Refining a nanobody against a bacterial toxin

The target, a bacterial toxin: MIVWDEKKNIKLKLERNISFETVSDIILNKQYLDILDNPSRADQNLFVIEVNKYIYAVPFIIDKESNIVLKTIFPSRKLNKKYGGKND

The starting nanobody: QVQLVESGGGLVQAGGSLRLSCAASGRGYRVLVMGWFRQAPGKERDIVAAIERSSGSTYYADSVKGRFTISRDNAKNTVYLQMNSLKPEDTAVYYCNALVQPIRTGNEKISWGQGTQVTVSS

In silico complex, binder last:
């Protein structure tokens, strides 16, 4: 199951026009571009996803019930350079 | 297009209160989330509070929790920010914004108001 903090979700909607619902749909459909270690948080990994032609990092953990717990969604200049514009 | 009109800003002494209002108007859009951001001189614009129109779920920045309350009047497409126990650090231009969805096909977008000055004197 994919879960998140709804207060964080509301903040993301107004700050970035992006939501955990959108991210959850991408993850469940296996449409993420990559999964990376989080260099800032050793206890978390990152999904790399594309939404509206922009690349986002999504920090997450796996809890004891095997839920994917999404922490936030942020753009990354480094990841956009590496994955952006779909190099296809 | 959606237009957002803020009101209620002004000058107030520390410890005082103000109530900001933001009315959304326009055709062809549905308002999904409304909120308040603020920008102090020399700083970036930061979120203060937000409310989801349908659920009433709210978000508050840590710096304002317990002092500010966001509320809504869905019949008027209006959001309010009650600001109590104001501090000089709250001095900023306060902007209303909204996440809106076209009733016809189209991408969600964020619309911004023009801003209202809040000045808290020590």
């Amino acid at each position: 199951m994919i879960v998140w903090d709804e207060k964080k979700n509301i903040k993301l909607k107004l700050e970035r026009n992006i939501s955990f619902e959108t991210v959850s749909d991408i993850i469940l459909n296996k449409q993420y571009l990559d999964i990376l270690d989080n260099p800032s948080r050793a206890d978390q990994n990152l999904f790399v996803i594309e939404v509206n032609k922009y690349i986002y990092a999504v920090p997450f953990i796996i809890d004891k019930e095997s839920n994917i717990v999404l922490k936030t969604i942020f753009p990354s200049r480094k990841l956009n350079k590496k994955y952006g514009g779909k190099n296809d | 297009q959606v237009q957002l009109v803020e009101s209620g800003g002004g000058l107030v002494q520390a410890g005082g209160s103000l109530r900001l209002s933001c009315a959304a108007s326009g055709r062809g859009y549905r308002v999904l989330v409304m909120g308040w951001f603020r920008q102090a001189p020399g700083k970036e614009r930061d979120i203060v509070a937000a409310i989801e129109r349908s659920s009433g779920s709210t978000y508050y920045a840590d710096s304002v929790k317990g002092r500010f309350t966001i509320s809504r009047d869905n019949a008027k497409n209006t959001v309010y920010l009650q600001m109590n126990s104001l501090k000089p650090e709250d001095t900023a231009v306060y902007y209303c914004n909204a996440l809106v969805q076209p009733i016809r096909t189209g991408n969600e977008k964020i619309s911004w108001g023009q801003g209202t000055q809040v000045t808290v004197s020590s």

The site comprises the target's helical residues E6, K7, I10, K11, K13, L14, E15 and R16 and loop residues N17, I18 and S19, mixing charged and hydrophobic surfaces. Both chains are numbered sequentially. All structures and binding outcomes here come from computation, not measurement.

Each step modifies the reference, the best design so far. Substitutions are always in the nanobody, and target residues are marked as such.

Problem: In CDR3, L99 packs against target K13. What does L99Y do?

Solution: It is predicted to improve binding and becomes the reference. The longer aromatic side chain keeps target K13 and also reaches target N17, which probably explains the gain.

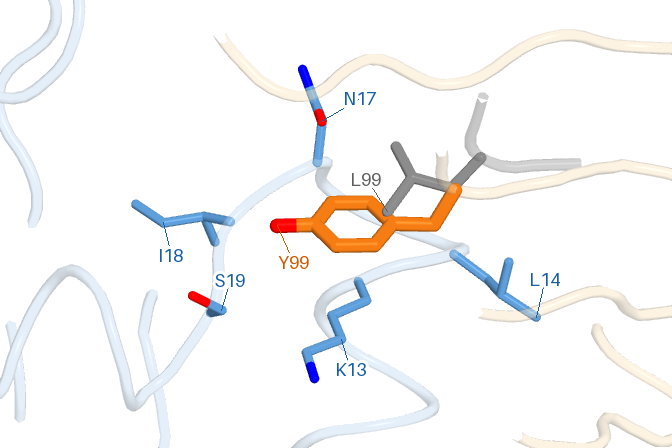
L99Y beside target K13, L14 and N17, with old side chains gray, new ones orange and target residues blue. Only one of the repeated predictions is pictured each time, with dashes for its possible hydrogen bonds; the text counts only contacts that most of the models share.

Problem: In CDR2, E52 lies near the like-charged target E6, and Y59 touches target K11. In CDR3, Y99 meets target K13 and N17, and I110 target L14 and N17. How does E52S/Y59F/Y99N/I110L fare?

Solution: Predicted binding is greatly reduced. No reliable complex emerges, and no single substitution can be blamed.

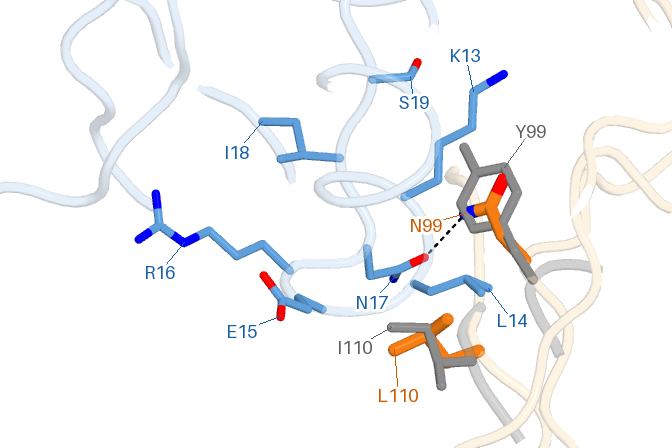
Y99N/I110L near target K13, L14 and N17.

Problem: S57 in CDR2 grazes target I10, and N97 in CDR3 hydrogen-bonds to the backbone of target L14. What follows from S57T/Y59F/N97R/Y99V, which also alters the contacts with target K11, K13 and N17?

Solution: Predicted binding falls sharply. R97 adds a hydrogen bond to target E15's backbone and T57 packs on target E6 and I10, but V99 trades target K13 and N17 for L14, which I110 loses. The lost packing may outweigh the gains.

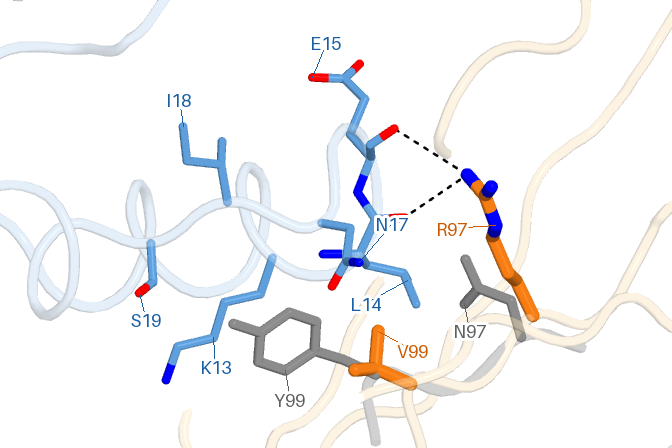
Y99V/N97R near target K13, L14, E15 and N17.

Problem: G35 in CDR1 just brushes target L14, while Y59 rests on target K11. What about G35L/Y59L?

Solution: The pair is predicted to impair binding severely, leaving no dependable pose. Leucine may crowd the space glycine left open, though neither change is isolated.

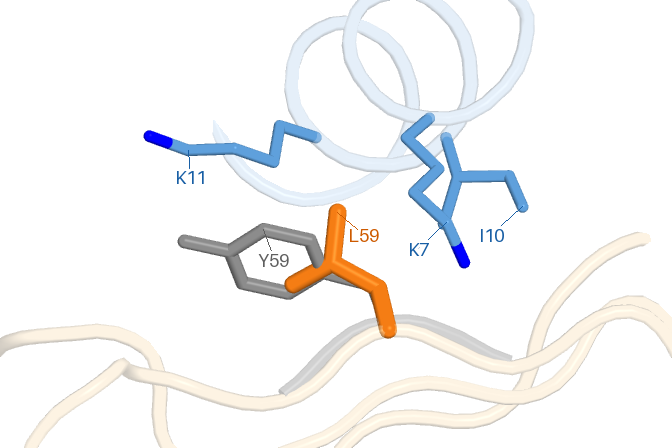
Y59L, overlaid on the reference pose, near target K7, I10 and K11.

Problem: S57 and CDR3's K109 only skim target I10 and N17, respectively. Does S57T/K109Y matter?

Solution: Predicted binding is essentially unchanged, and the reference stays. Threonine's extra methyl group brings packing on target I10, while Y109 remains peripheral.

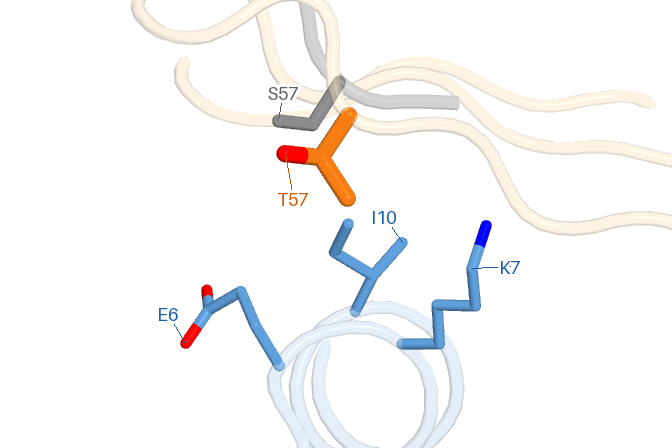
S57T near target E6, K7 and I10.

Problem: N97 both packs against target L14 and bonds to its backbone. What happens with N97W?

Solution: Predicted binding drops steeply, with no credible pose. Tryptophan is probably too bulky to reproduce asparagine's close polar contact.

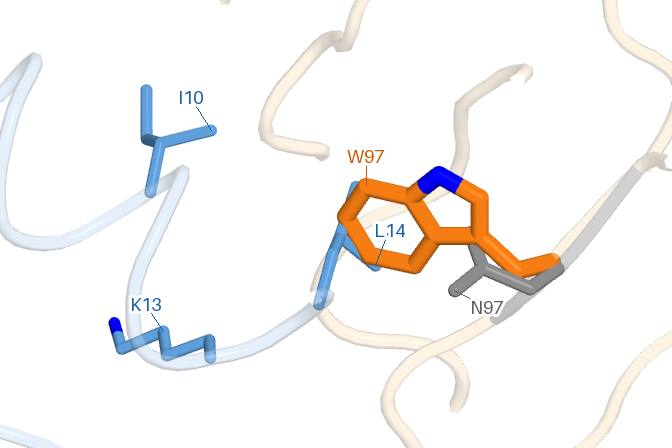
N97W, overlaid on the reference pose, near target I10, K13 and L14.

Problem: P102 in CDR3 has no lasting target contact, whereas I110 lies against target L14 and N17. What does P102N/I110T do?

Solution: It is predicted to impair binding greatly. T110 hydrogen-bonds to target N17 and the K13 backbone but leaves L14. With N102 still out of contact, the lost hydrophobic packing is the likelier cause.

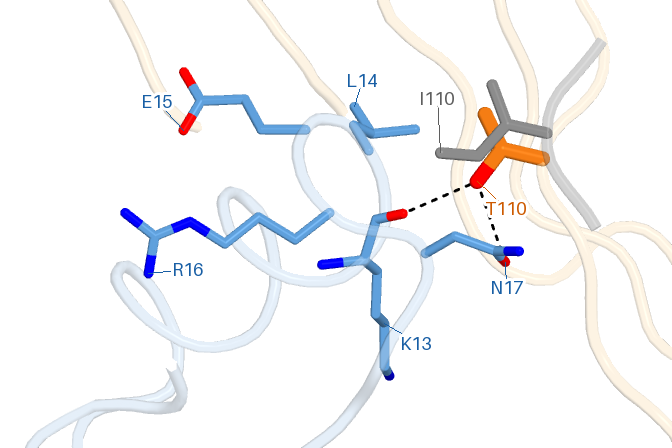
I110T near target K13, L14 and N17.

Problem: N107 in CDR3 hydrogen-bonds to target N52, outside the main site. G35, Y59 and Y99 adjoin target L14, K11 and K13/N17, respectively. How does G35A/Y59F/Y99I/N107A fare?

Solution: Predicted binding is much reduced. Without a trustworthy pose, the contacts cannot identify the cause.

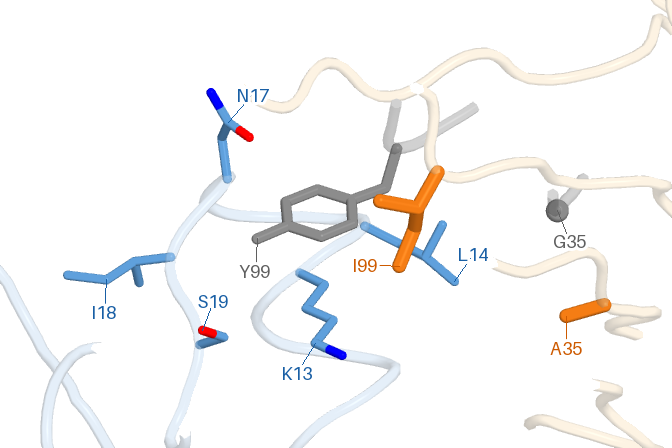
Y99I/G35A near target K13, L14 and N17.

Problem: I110 spans target L14 and N17. What is the effect of I110E alone?

Solution: Predicted binding suffers heavily. E110 holds no stable contact, although framework I47 picks up target L14 and E15. A carboxylate seems ill suited to covering a leucine.

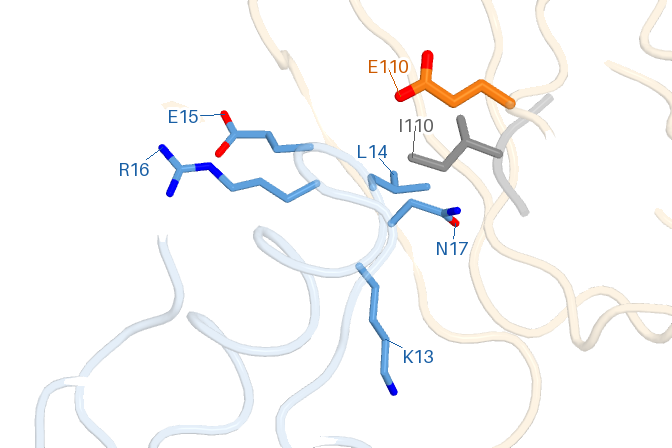
I110E near target L14, E15 and N17.

Problem: S57 grazes target I10, and E108 in CDR3 bonds through its backbone to target N17. What comes of S57I/E108T?

Solution: Predicted binding is improved, making this the reference. I57 packs against target E6 and I10, while T108 keeps the backbone bond and adds another hydrogen bond to target N17. Either or both could be responsible.

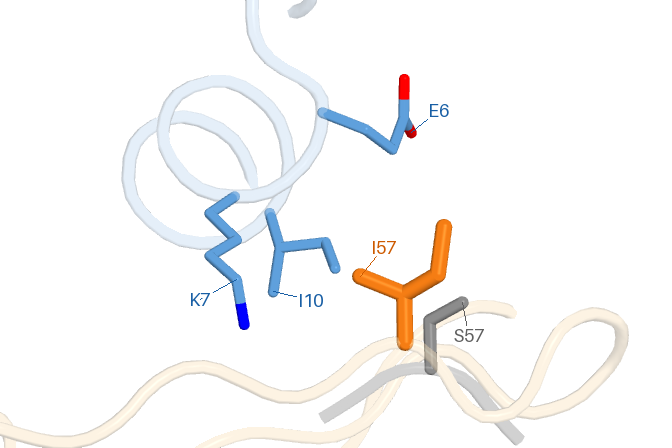
S57I near target E6, K7 and I10.

Problem: E52, still near target E6, now touches target I10 and forms a salt bridge with target K13. Y99 covers target K13 and N17. What about E52N/Y99D?

Solution: The pair is predicted to impair binding severely, and no convincing pose remains. Removing both the salt bridge and the ring plausibly leaves target K13 poorly held.

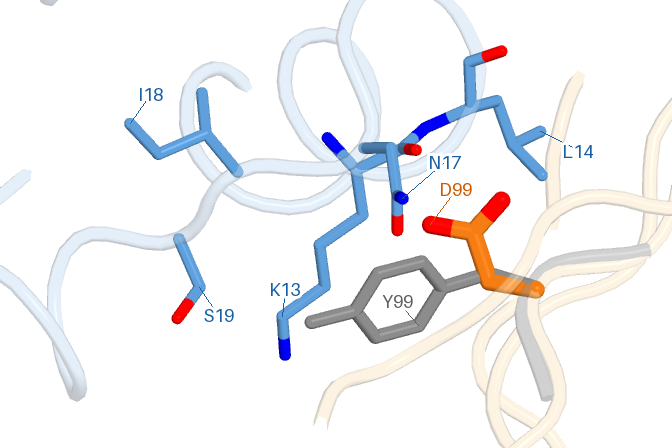
Y99D, overlaid on the reference pose, near target K13, L14 and N17.

Problem: I103 in CDR3 makes no persistent target contact. Does I103L matter?

Solution: Predicted binding is about the same, so the reference stands. L103 also stays clear of the target, and a hydrogen bond regained between N107 and target N52 brings no evident benefit.

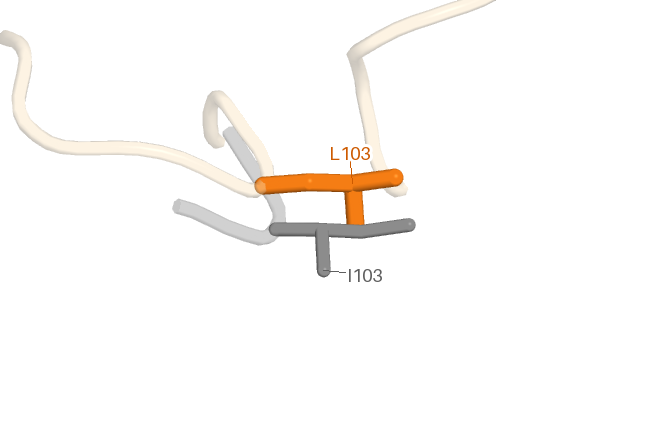
I103L, with no target residue close enough to draw.

Problem: In CDR2, T58 bonds through its backbone to target K7, and Y59 packs on target K11. What does T58A/Y59T do?

Solution: Predicted binding hardly moves, and the reference is retained. A58 only brushes target K7, but T59 packs on both target K7 and K11, perhaps compensating. A ring at 59 appears dispensable in this pairing.

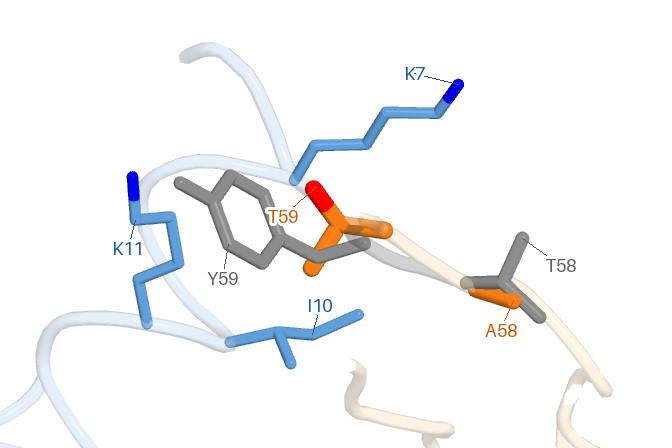
Y59T/T58A near target K7, I10 and K11.

Problem: I110 contacts target L14 and N17. How does the aromatic substitution I110F fare?

Solution: Predicted binding is sharply reduced. F110 retains target N17 but loses L14, and new packing by V33 and I47 on target K13 and E15 does not make up for it. Shape apparently matters as well as hydrophobicity.

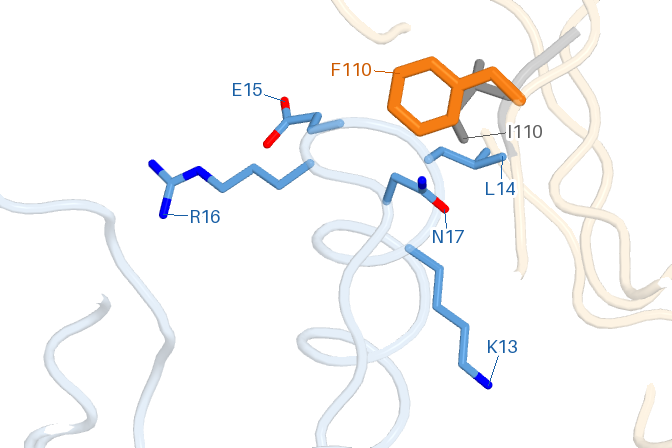
I110F near target K13, L14 and N17.

Problem: A50 in CDR2 skims target I10 and L14, E52 pairs with target K13, and N97 and I110 both hold target L14. What follows from A50L/E52Y/N97K/I110D?

Solution: Predicted binding is far weaker, with no reliable pose. D110 resembles the unfavorable E110, but any of these substitutions could contribute.

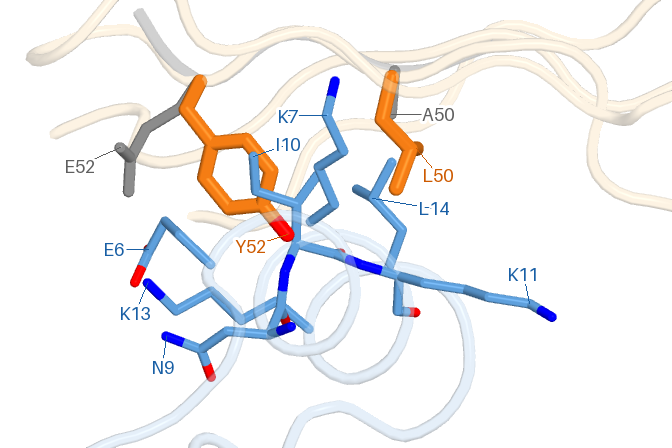
E52Y/A50L, overlaid on the reference pose, near target E6, I10, K13 and L14.

Problem: V31 and L32 in CDR1, like P102, lack steady target contacts. E52 touches target I10 and K13, close to target E6. What does V31I/L32E/E52D/P102N do?

Solution: It is predicted to improve binding and becomes the reference. E32 takes over the salt bridge to target K13, and V33 gains packing on target I10 and K13. The shorter D52 leaves those residues but stays near target E6, while I31 and N102 make no lasting contact. The relocated bridge may help, though it is not tested alone.

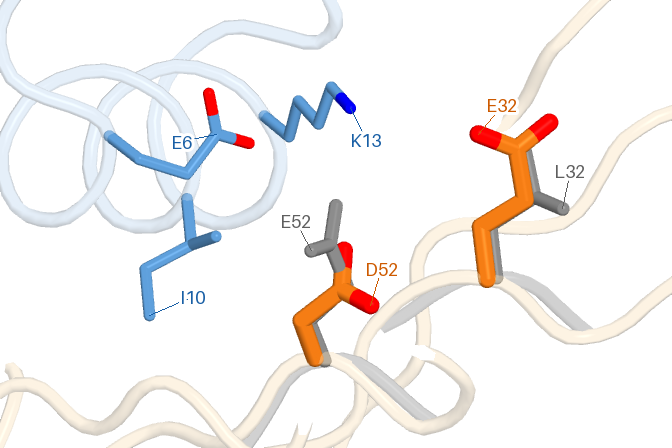
E52D/L32E near target E6, I10 and K13.

Problem: G35 borders target L14, D52 neighbors target E6, Y59 covers target I10 and K11, and Y99 target K13 and N17. What about G35D/D52G/Y59V/Y99K?

Solution: Predicted binding declines drastically, without a dependable pose. Placing an acid by target L14 and a lysine by target K13 could both be costly.

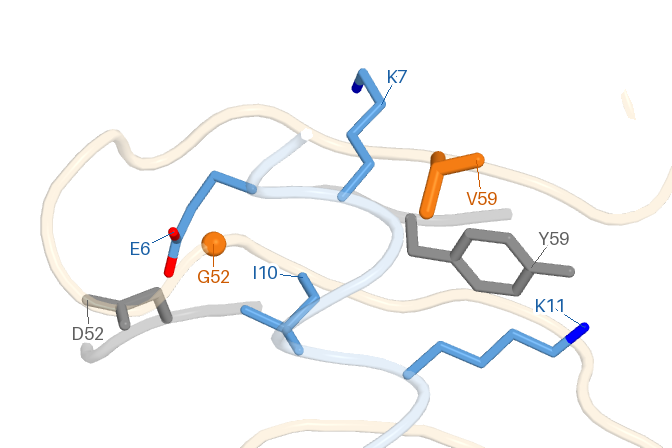
Y59V/D52G, overlaid on the reference pose, near target E6, K7, I10 and K11.

Problem: In CDR3, Q101 has no stable target contact, and K109 grazes target N17. Does Q101R/K109F matter?

Solution: Predicted binding is roughly unchanged, and the reference stays. Neither new side chain engages the target more closely.

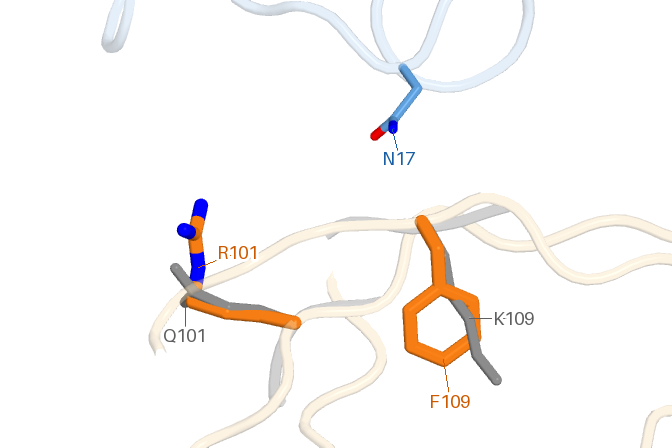
K109F/Q101R with target N17.

Problem: K109 sits at the fringe of target N17. What does K109F do alone?

Solution: Predicted binding again holds level, leaving the reference in place. Like tyrosine earlier, phenylalanine scarcely reaches the target, suggesting a permissive position.

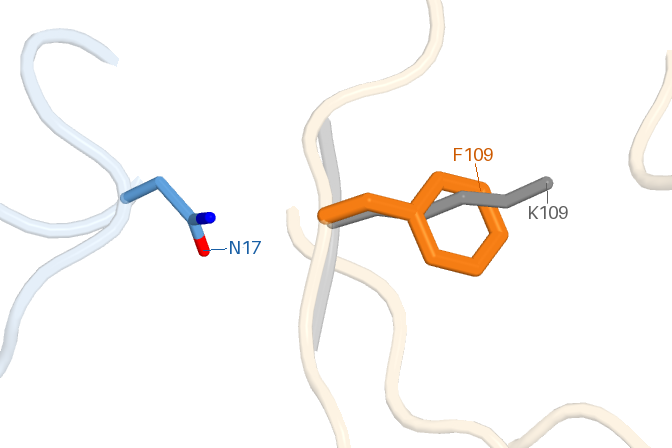
K109F with target N17.

The best design overall carries V31I/L32E/E52D/S57I/L99Y/P102N/E108T. Its modelled interface is confident, and its predicted binding is greatly improved over the start.

Its sequence: QVQLVESGGGLVQAGGSLRLSCAASGRGYRIEVMGWFRQAPGKERDIVAAIDRSSGITYYADSVKGRFTISRDNAKNTVYLQMNSLKPEDTAVYYCNAYVQNIRTGNTKISWGQGTQVTVSS

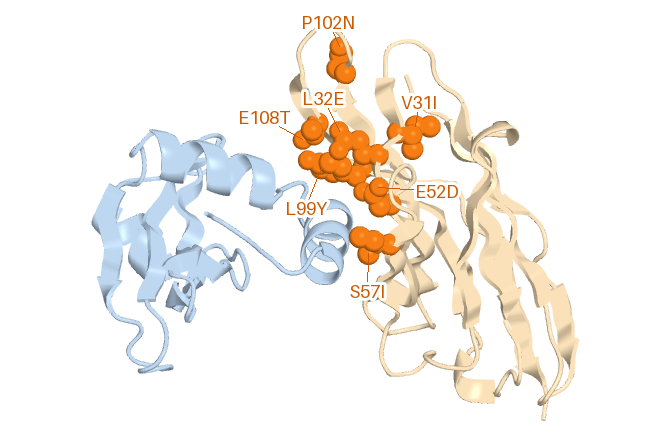
The final complex, with the target pale blue, the nanobody pale orange and substituted side chains as orange spheres.

The predictions favor enclosing target L14 with the nanobody's V33, framework F37, N97 and I110. Isoleucine suits 110, where both a charge and an aromatic ring lose that contact, and compact, polar asparagine suits 97, where it bonds to the target backbone.

They also favor tyrosine at 99, spanning target K13 and N17, and, as parts of combined changes, an acid at 32 facing target K13, a hydrophobic side chain at 57 near target E6 and I10, and threonine at 108 bonding to target N17. Tyrosine or threonine at 59 can pack along target K11, while peripheral positions 101, 103 and 109 offer little.

What the predictions disfavor is bulk at 97 and giving up packing on target L14, even for extra hydrogen bonds. Replacing G35 or Y99 also warrants caution, although those substitutions appear only alongside others.